# Designing an antibody Fv against a phosphopantetheine binding protein

The target is a phosphopantetheine binding protein from Actinomycetes.

Target sequence: MITLENVKGIMTECLSTRDGPVTIDLDSPIEIDSFTLVWILHLLEERHNIEIAPEQSDFPSLMSVRDLHGYLAENFPDRVSLEG

Starting Fv, numbered sequentially along each chain: VH: DVQLQESGPSLVKPSQTLSLTCSVTGDTSTYTFWSWIRKFPGNRLEYMGYVFGSSITGYNPSLKSRISITRDTSKNQYYLDLNSVTTEDTATYYCANDGTLYWGQGTLVTVSA VL: DIVLTQSPATLSVTPGNSVSLSCRASQSVGSNLHWYQQKSHESPRLLIKAASTLLSGIPSRFSGSGSGTDFTLSINSVETEDFGMYFCQQTNSFIPTFGGGTKLEIK

Predicted structure:
Amino acid sequence: MITLENVKGIMTECLSTRDGPVTIDLDSPIEIDSFTLVWILHLLEERHNIEIAPEQSDFPSLMSVRDLHGYLAENFPDRVSLEG
Amino acid sequence: DVQLQESGPSLVKPSQTLSLTCSVTGDTSTYTFWSWIRKFPGNRLEYMGYVFGSSITGYNPSLKSRISITRDTSKNQYYLDLNSVTTEDTATYYCANDGTLYWGQGTLVTVSA
Amino acid sequence: DIVLTQSPATLSVTPGNSVSLSCRASQSVGSNLHWYQQKSHESPRLLIKAASTLLSGIPSRFSGSGSGTDFTLSINSVETEDFGMYFCQQTNSFIPTFGGGTKLEIK
Repeated sequence: MITLENVKGIMTECLSTRDGPVTIDLDSPIEIDSFTLVWILHLLEERHNIEIAPEQSDFPSLMSVRDLHGYLAENFPDRVSLEG
Repeated sequence: DVQLQESGPSLVKPSQTLSLTCSVTGDTSTYTFWSWIRKFPGNRLEYMGYVFGSSITGYNPSLKSRISITRDTSKNQYYLDLNSVTTEDTATYYCANDGTLYWGQGTLVTVSA
Repeated sequence: DIVLTQSPATLSVTPGNSVSLSCRASQSVGSNLHWYQQKSHESPRLLIKAASTLLSGIPSRFSGSGSGTDFTLSINSVETEDFGMYFCQQTNSFIPTFGGGTKLEIK
């Protein structure tokens, strides 16, 4: 079950690699470009068996850790921890 | 320090497949985007697509089923195949790494009978 | 698709003068807008990423501003090596798109 901390870890890893060291919190919106999104979706599939096609996603470029986790909870409820 | 070089034919006949190779030298990340971009006569740029990792691809919808981008990590090369070309595919083709950060020098491909 | 409209198409300037190049997006791209320079017989070169971040090695006379739909590339005191094509690019959508370019030429 994927947690808020798992989503935070994935987003931090992808952003840090592309944009240099970053610190993010759970609720502050973060700007994600399409390449970073592809990387995030790849790690979600690799580590948590969540498959989202980048071309079929309607993610806004500005989203928080909690926004992404909430999307996963709605669309993959059997894969997501509601406690965080 | 990454360097990219395009290679392939400069002339292709209509209805054939355009096949290009990008040879990469230097230190590259495992998690990077290996891109193809083309520049038409008149300076219009079009992002064609990428391969990410070993086999994850994303293609411009305008190229749909005509395009294939593949990678051979053992040769540090990646490839463009564009099927069923027409004269409208005449362009300078660039490979690029890390999305569109590092570009090759470009290769002009003319599609003509 | 997100359409990027660059204006003017051609900008003639005397070296030493300052200029601004415009890029307008058909819908918001946040800050996911980048500026490239392409001189004759050269490959495109990234100047500014994420609207305003100047890449290492690019002269400080270049700057970028804007967010959402309206973006500007400014060149303070144009030098002769600055002439060429300038393209904006957005990476907000699944497949990036480019503007049509602005040609900067000597007056």

All structures and binding outcomes here come from computation, not measurement.

## Round 1

Problem: Heavy-chain Gly99 grazes target Phe35, and heavy-chain Thr100 has no lasting contact. What do Gly99→Ala and Thr100→Asp do in CDR-H3?

Solution: The pair is predicted to improve binding and enters the working design. Ala99 rests against target Phe35 and Asp100 brushes it, although heavy-chain Asp98 loses its salt bridge to target Arg18. The added methyl plausibly covers more of the aromatic ring, but neither swap is tested alone.

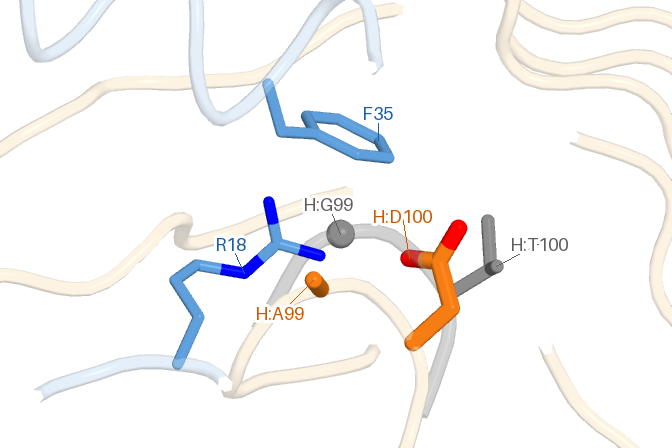
Heavy-chain Gly99→Ala and Thr100→Asp near target Arg18 and Phe35, with old side chains gray, new ones orange and target residues blue. Here and below, any dashes link polar atoms that lie close in one sampled model; the discussion ignores those that don't recur across predictions.

## Round 2

Problem: Heavy-chain Ile56 lies against target His42. How does Ile56→Arg fare in CDR-H2?

Solution: It is predicted to be harmless, with no clear gain, so Ile56 stays. Arginine keeps the contact and adds a salt bridge to target Glu45. The cost of desolvating and ordering a long, charged side chain may cancel that attraction.

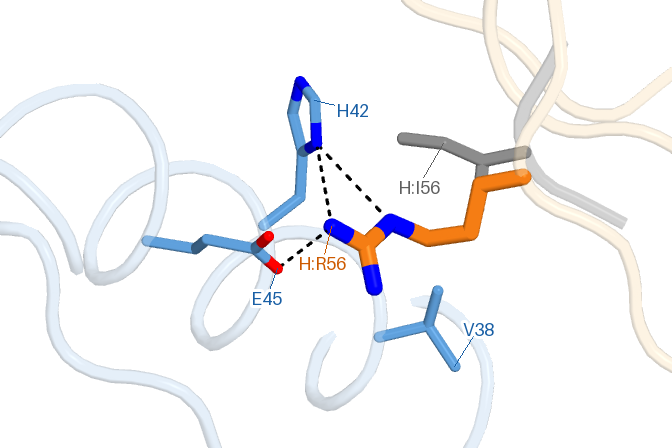
Heavy-chain Ile56→Arg with target Val38, His42 and Glu45.

## Round 3

Problem: Heavy-chain Ile56 meets target His42, while light-chain Asn32 touches target Glu31 and Asp33 and hydrogen-bonds to the target's Ile32 backbone. What follows from Ile56→Val with Asn32→Phe?

Solution: Predicted binding is about unchanged, and neither swap is kept. Val56 only skims target His42, while Phe32 lies along target Glu31, Ile32 and Asp33 without the hydrogen bond. Gains and losses may balance.

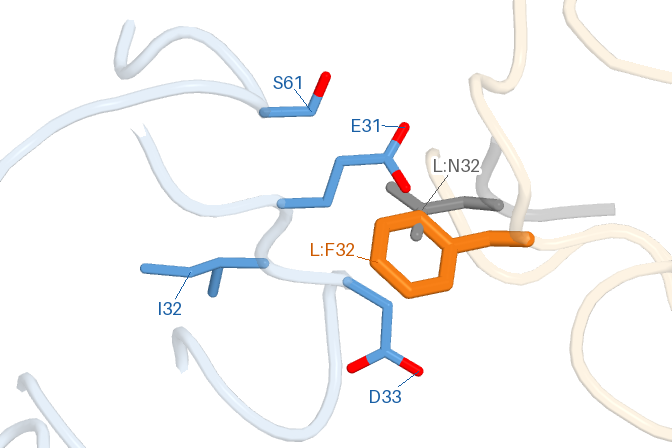
Light-chain Asn32→Phe beside target Glu31, Ile32 and Asp33.

## Round 4

Problem: Heavy-chain Gly58, in CDR-H2, makes no consistent contact. What does Gly58→Leu do?

Solution: This swap is predicted to be advantageous and joins the working design. Leucine reaches target Pro54. Elsewhere, heavy-chain Ile56 and Asp100 settle against target Val38 and Phe35 respectively, and light-chain Phe94 against target Ser34. The nonpolar side chain probably fills space that glycine leaves empty.

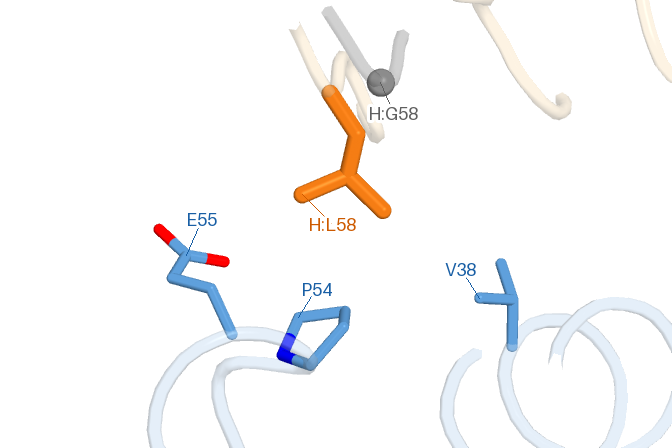
Heavy-chain Gly58→Leu with target Val38, Pro54 and Glu55.

## Round 5

Problem: Heavy-chain Phe33 contacts target Phe35 and Val38, and heavy-chain Ala99 also meets that Phe35. What happens with Phe33→Arg and Ala99→Ser?

Solution: Together they are predicted to be severely damaging and are dropped. Arg33 retains only target Phe35, while Ser99 and heavy-chain Asp100 lose hold of that ring. Charged and polar groups likely suit this hydrophobic patch poorly, though each swap's share is unknown.

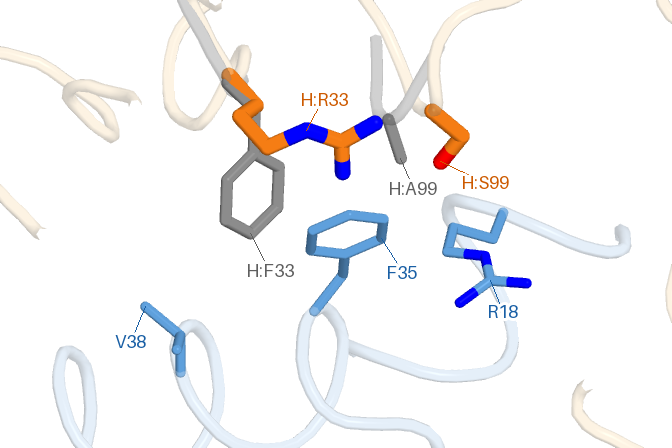
Heavy-chain Phe33→Arg and Ala99→Ser near target Arg18, Phe35 and Val38.

## Round 6

Problem: Heavy-chain Tyr50 sits against target Phe35. Does removing its hydroxyl through Tyr50→Phe matter?

Solution: The swap is predicted to impair binding, so tyrosine stays. Phe50 touches both target Phe35 and Val38, but heavy-chain Ile56 and Asp100 lose their contacts with that patch, and light-chain Ser93 loses its backbone hydrogen bond to target Ser34. The hydroxyl may help position the surrounding loops.

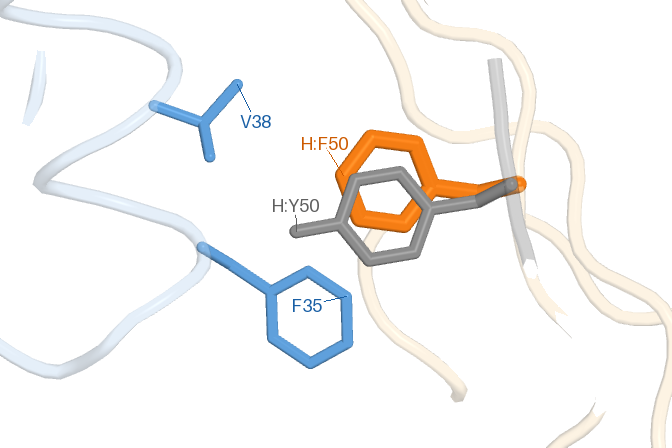
Heavy-chain Tyr50→Phe beside target Phe35 and Val38.

## Round 7

Problem: Light-chain Pro96, in CDR-L3, leans on target Phe35. What is the effect of Pro96→Ser?

Solution: Serine is predicted to be harmful and is not kept. It finds no stable contact, and heavy-chain Asp100 also slips off target Phe35. Proline probably supplies both a nonpolar surface and a stiffer loop.

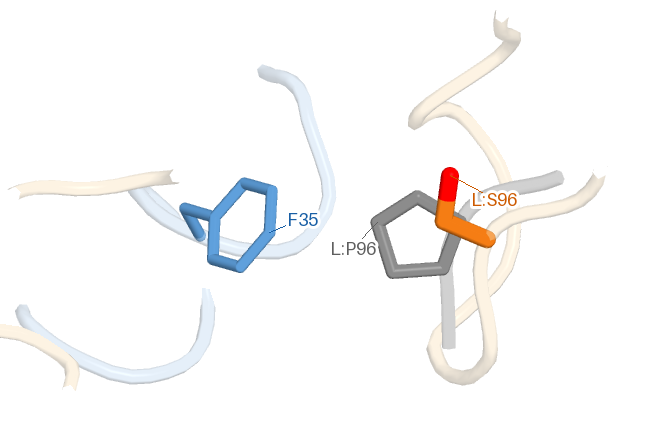
Light-chain Pro96→Ser next to target Phe35.

## Round 8

Problem: Light-chain Ser93 makes a backbone hydrogen bond to target Ser34, and light-chain Phe94 touches target Ser34, Leu37, Val38 and Pro54. How do Ser93→Gly and Phe94→Tyr fare?

Solution: The combination is predicted to be damaging, and the working design stands. Gly93 preserves the bond, but Tyr94 contacts only target Glu55, and heavy-chain Ile56 and Asp100 lose nonpolar contacts. The hydroxyl may be awkward to bury, or glycine may loosen the loop.

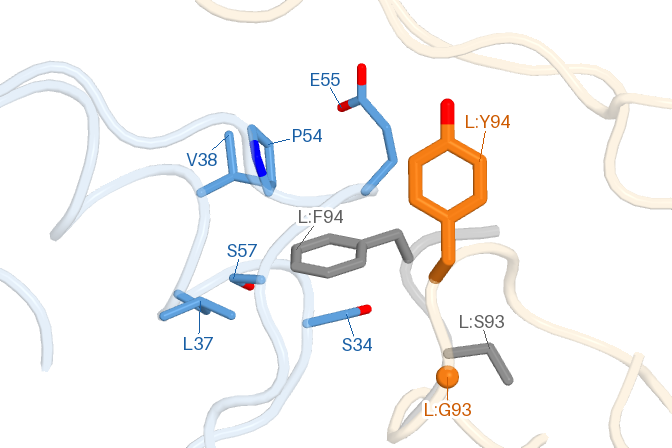
Light-chain Ser93→Gly and Phe94→Tyr with target Ser34, Leu37, Val38, Pro54 and Glu55.

## Round 9

Problem: Heavy-chain Phe33, in CDR-H1, spans target Phe35 and Val38. What does Phe33→Ile do?

Solution: It is predicted to impair binding and is set aside. Like arginine earlier, isoleucine keeps target Phe35 but misses Val38. Hydrophobicity alone seems insufficient: the broad ring is probably what bridges the two.

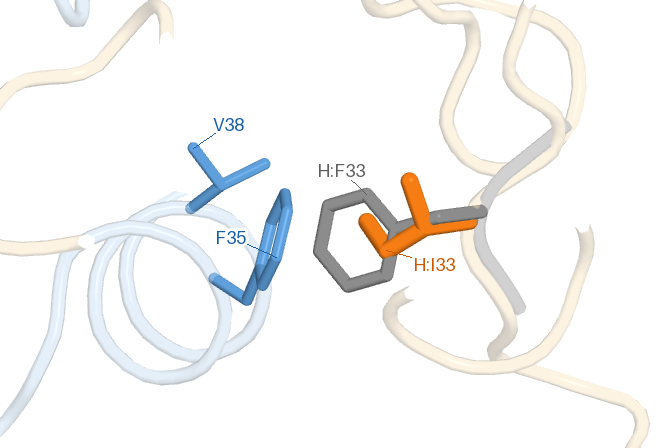
Heavy-chain Phe33→Ile beside target Phe35 and Val38.

## Round 10

Problem: Heavy-chain Ile56 touches target Val38 and His42, and heavy-chain Leu58 touches target Pro54. What comes of Ile56→Leu with Leu58→Tyr?

Solution: These swaps are predicted to be harmful together, so neither carries forward. Leu56 holds only target His42, Tyr58 meets target Val38 instead of Pro54, and light-chain Phe94 loses target Ser34. Side-chain shape appears to matter here, though either swap could be responsible.

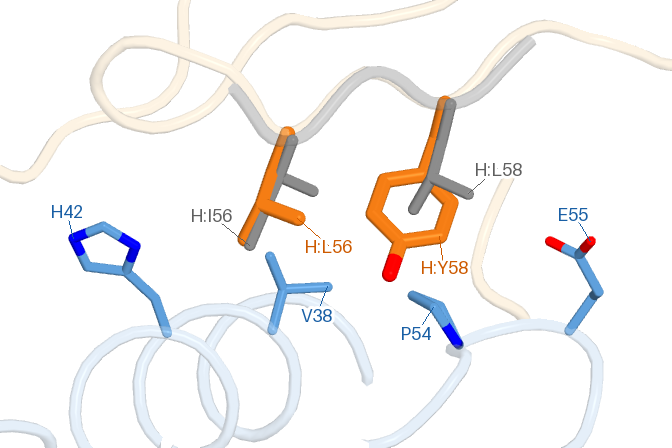
Heavy-chain Ile56→Leu and Leu58→Tyr with target Val38, His42, Pro54 and Glu55.

## Round 11

Problem: Heavy-chain Phe52 covers target Val38, Trp39 and His42, while light-chain Phe94 meets target Ser34, Leu37, Val38 and Pro54. What do Phe52→Ser and Phe94→Pro do?

Solution: The pair is predicted to impair binding greatly and is discarded. Ser52 has no dependable contact, Pro94 merely grazes target Ser34, and the Fv shifts on the target. Removing two large rings likely strips support from both chains at once.

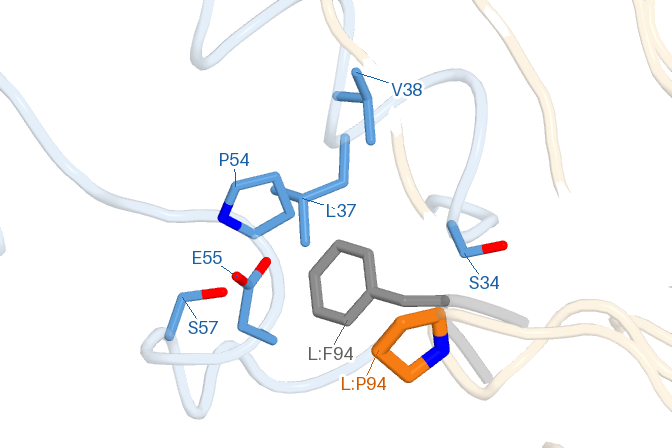
Light-chain Phe94→Pro near target Ser34, Leu37, Val38 and Pro54.

## Round 12

Problem: Heavy-chain Tyr31 rests on target Trp39 and His42 and hydrogen-bonds to target Glu46. Light-chain Phe94 contacts target Ser34, Leu37, Val38 and Pro54. How do Tyr31→Asn and Phe94→Arg fare?

Solution: They are predicted to be damaging as a pair, and both rings stay. Asn31 keeps only target Trp39, Arg94 touches target Glu55 without a salt bridge, and heavy-chain Ile56 and Asp100 lose nonpolar contacts. Asparagine is probably too short, and arginine may be too polar for phenylalanine's place.

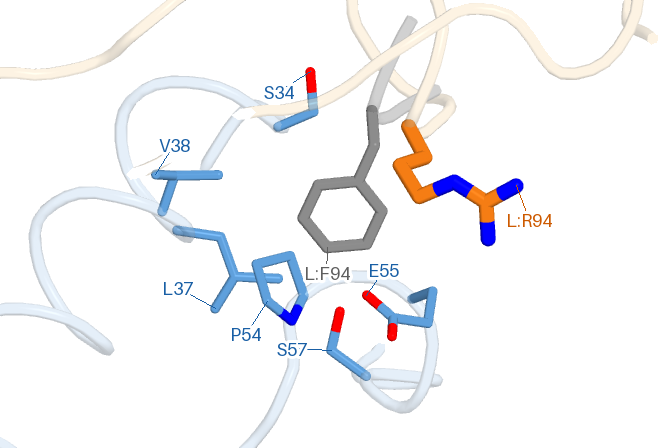
Light-chain Phe94→Arg with target Ser34, Leu37, Val38, Pro54 and Glu55.

## Round 13

Problem: Light-chain Ser31 brushes target Glu31. Light-chain Thr91 touches target Asp33 and Phe35, hydrogen-bonding to the former and, through its backbone, to target Ser34. What follows from Ser31→His and Thr91→Ser?

Solution: The swaps are predicted to be tolerated, without enough change to be adopted. Ser91 preserves all of threonine's contacts, suggesting that the methyl is dispensable. His31 gains hydrogen bonds and contact with target Glu31, perhaps offset as light-chain Asn32 stops resting against that residue and heavy-chain Asp100 leaves target Phe35.

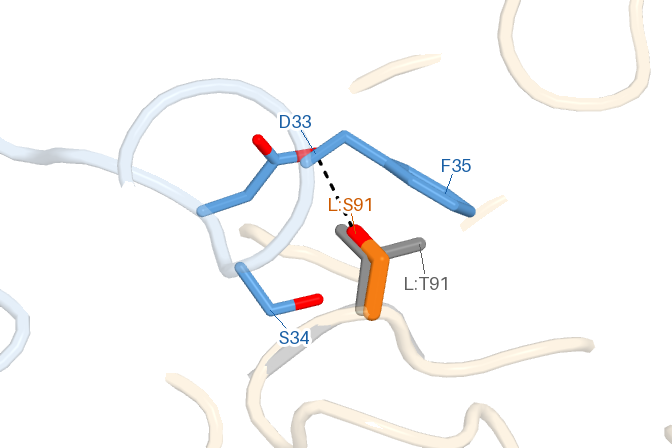
Light-chain Thr91→Ser beside target Asp33, Ser34 and Phe35.

## Round 14

Problem: Light-chain Asn32 touches target Glu31 and Asp33, now hydrogen-bonding to the former. Light-chain Phe94 meets target Ser34, Leu37, Val38 and Pro54. What do Asn32→Leu and Phe94→Leu do?

Solution: This pair is predicted to be helpful, and the working design takes both. Leu32 keeps both neighbors without the hydrogen bond, while Leu94 lies against target Pro54 and Glu55. The contacts do not explain the gain. Heavy-chain Asp100 loses target Phe35 here too, so that loss is a weak explanation for earlier setbacks.

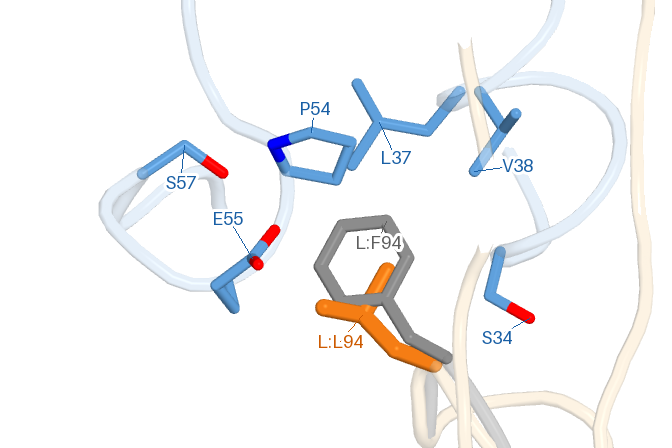
Light-chain Phe94→Leu near target Ser34, Leu37, Val38, Pro54 and Glu55.

## Round 15

Problem: Light-chain Leu32 contacts target Glu31 and Asp33, and light-chain Leu94 contacts target Pro54 and Glu55. What happens with Leu32→Phe and Leu94→Phe?

Solution: The change is predicted to be harmful, so the leucines remain. Phe32 adds target Ile32, and Phe94 regains its earlier partners. Heavy-chain Ser55 gains a hydrogen bond to target His42, but heavy-chain Tyr47 loses target Phe35. The bulkier pair may disturb how the Fv sits, despite touching more of the target.

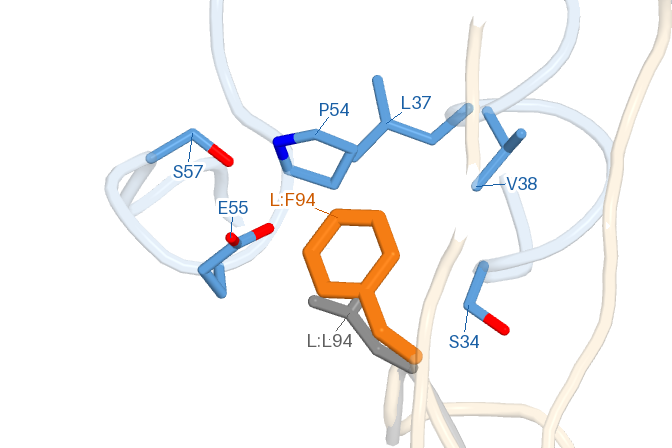
Light-chain Leu94→Phe with target Ser34, Leu37, Val38, Pro54 and Glu55.

## Round 16

Problem: Heavy-chain Gly53, in CDR-H2, just reaches target His42. How does Gly53→Asn fare?

Solution: It is predicted to be roughly neutral, and glycine stays. Asn53 rests against target His42 and hydrogen-bonds to it, and heavy-chain Ser55 gains a bond to it too. These bonds may do little more than replace ones to water.

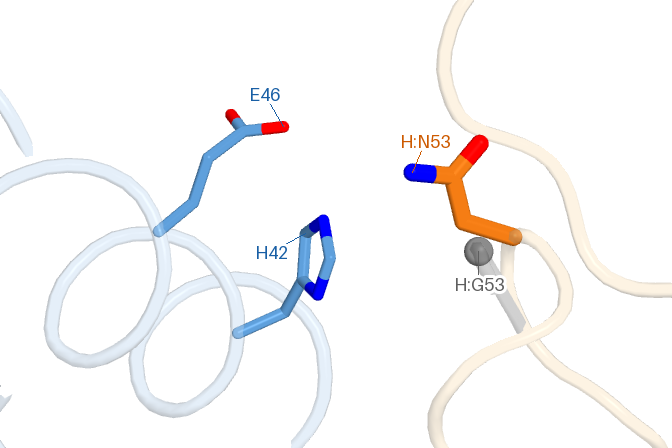
Heavy-chain Gly53→Asn beside target His42 and Glu46.

## The resulting design

The best design comes from round 14 and carries heavy-chain Gly58→Leu, Gly99→Ala and Thr100→Asp with light-chain Asn32→Leu and Phe94→Leu. Its predicted binding is far better than that of the start, and its interface is modelled with confidence.

Final Fv: VH: DVQLQESGPSLVKPSQTLSLTCSVTGDTSTYTFWSWIRKFPGNRLEYMGYVFGSSITLYNPSLKSRISITRDTSKNQYYLDLNSVTTEDTATYYCANDADLYWGQGTLVTVSA VL: DIVLTQSPATLSVTPGNSVSLSCRASQSVGSLLHWYQQKSHESPRLLIKAASTLLSGIPSRFSGSGSGTDFTLSINSVETEDFGMYFCQQTNSLIPTFGGGTKLEIK

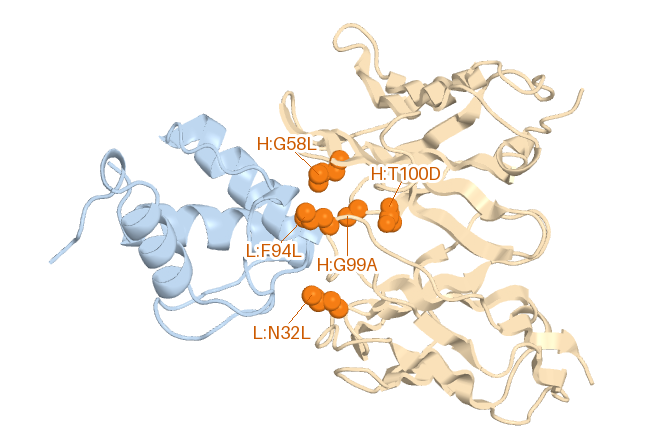
The whole final complex, with the target pale blue, the binder pale orange and side chains that differ from the start as orange spheres.

## What this target wants from a binder

The predictions favor a close nonpolar fit around target Phe35 and Val38, supplied by heavy-chain Phe33, Tyr47, Tyr50 and Ala99 and light-chain Pro96. Single swaps support keeping the Phe33 ring, the Tyr50 hydroxyl and the proline. Along the same helix, aromatic heavy-chain Tyr31 and Phe52 cover target Trp39 and His42, though their support comes from paired swaps.

Near target Pro54, the predictions favor leucine at heavy-chain 58, and at light-chain 94 when paired with light-chain Leu32. Target Asp33 and Ser34 take hydrogen bonds from light-chain 91, where a small hydroxyl residue appears sufficient, and the backbone of light-chain 93 also bonds to that serine.

The predictions discourage putting small polar or charged side chains in place of the central rings. They also give little reward for extra polar bonds to target Glu31, His42 or Glu45, so fit at the hydrophobic center appears to matter more than added contacts around it.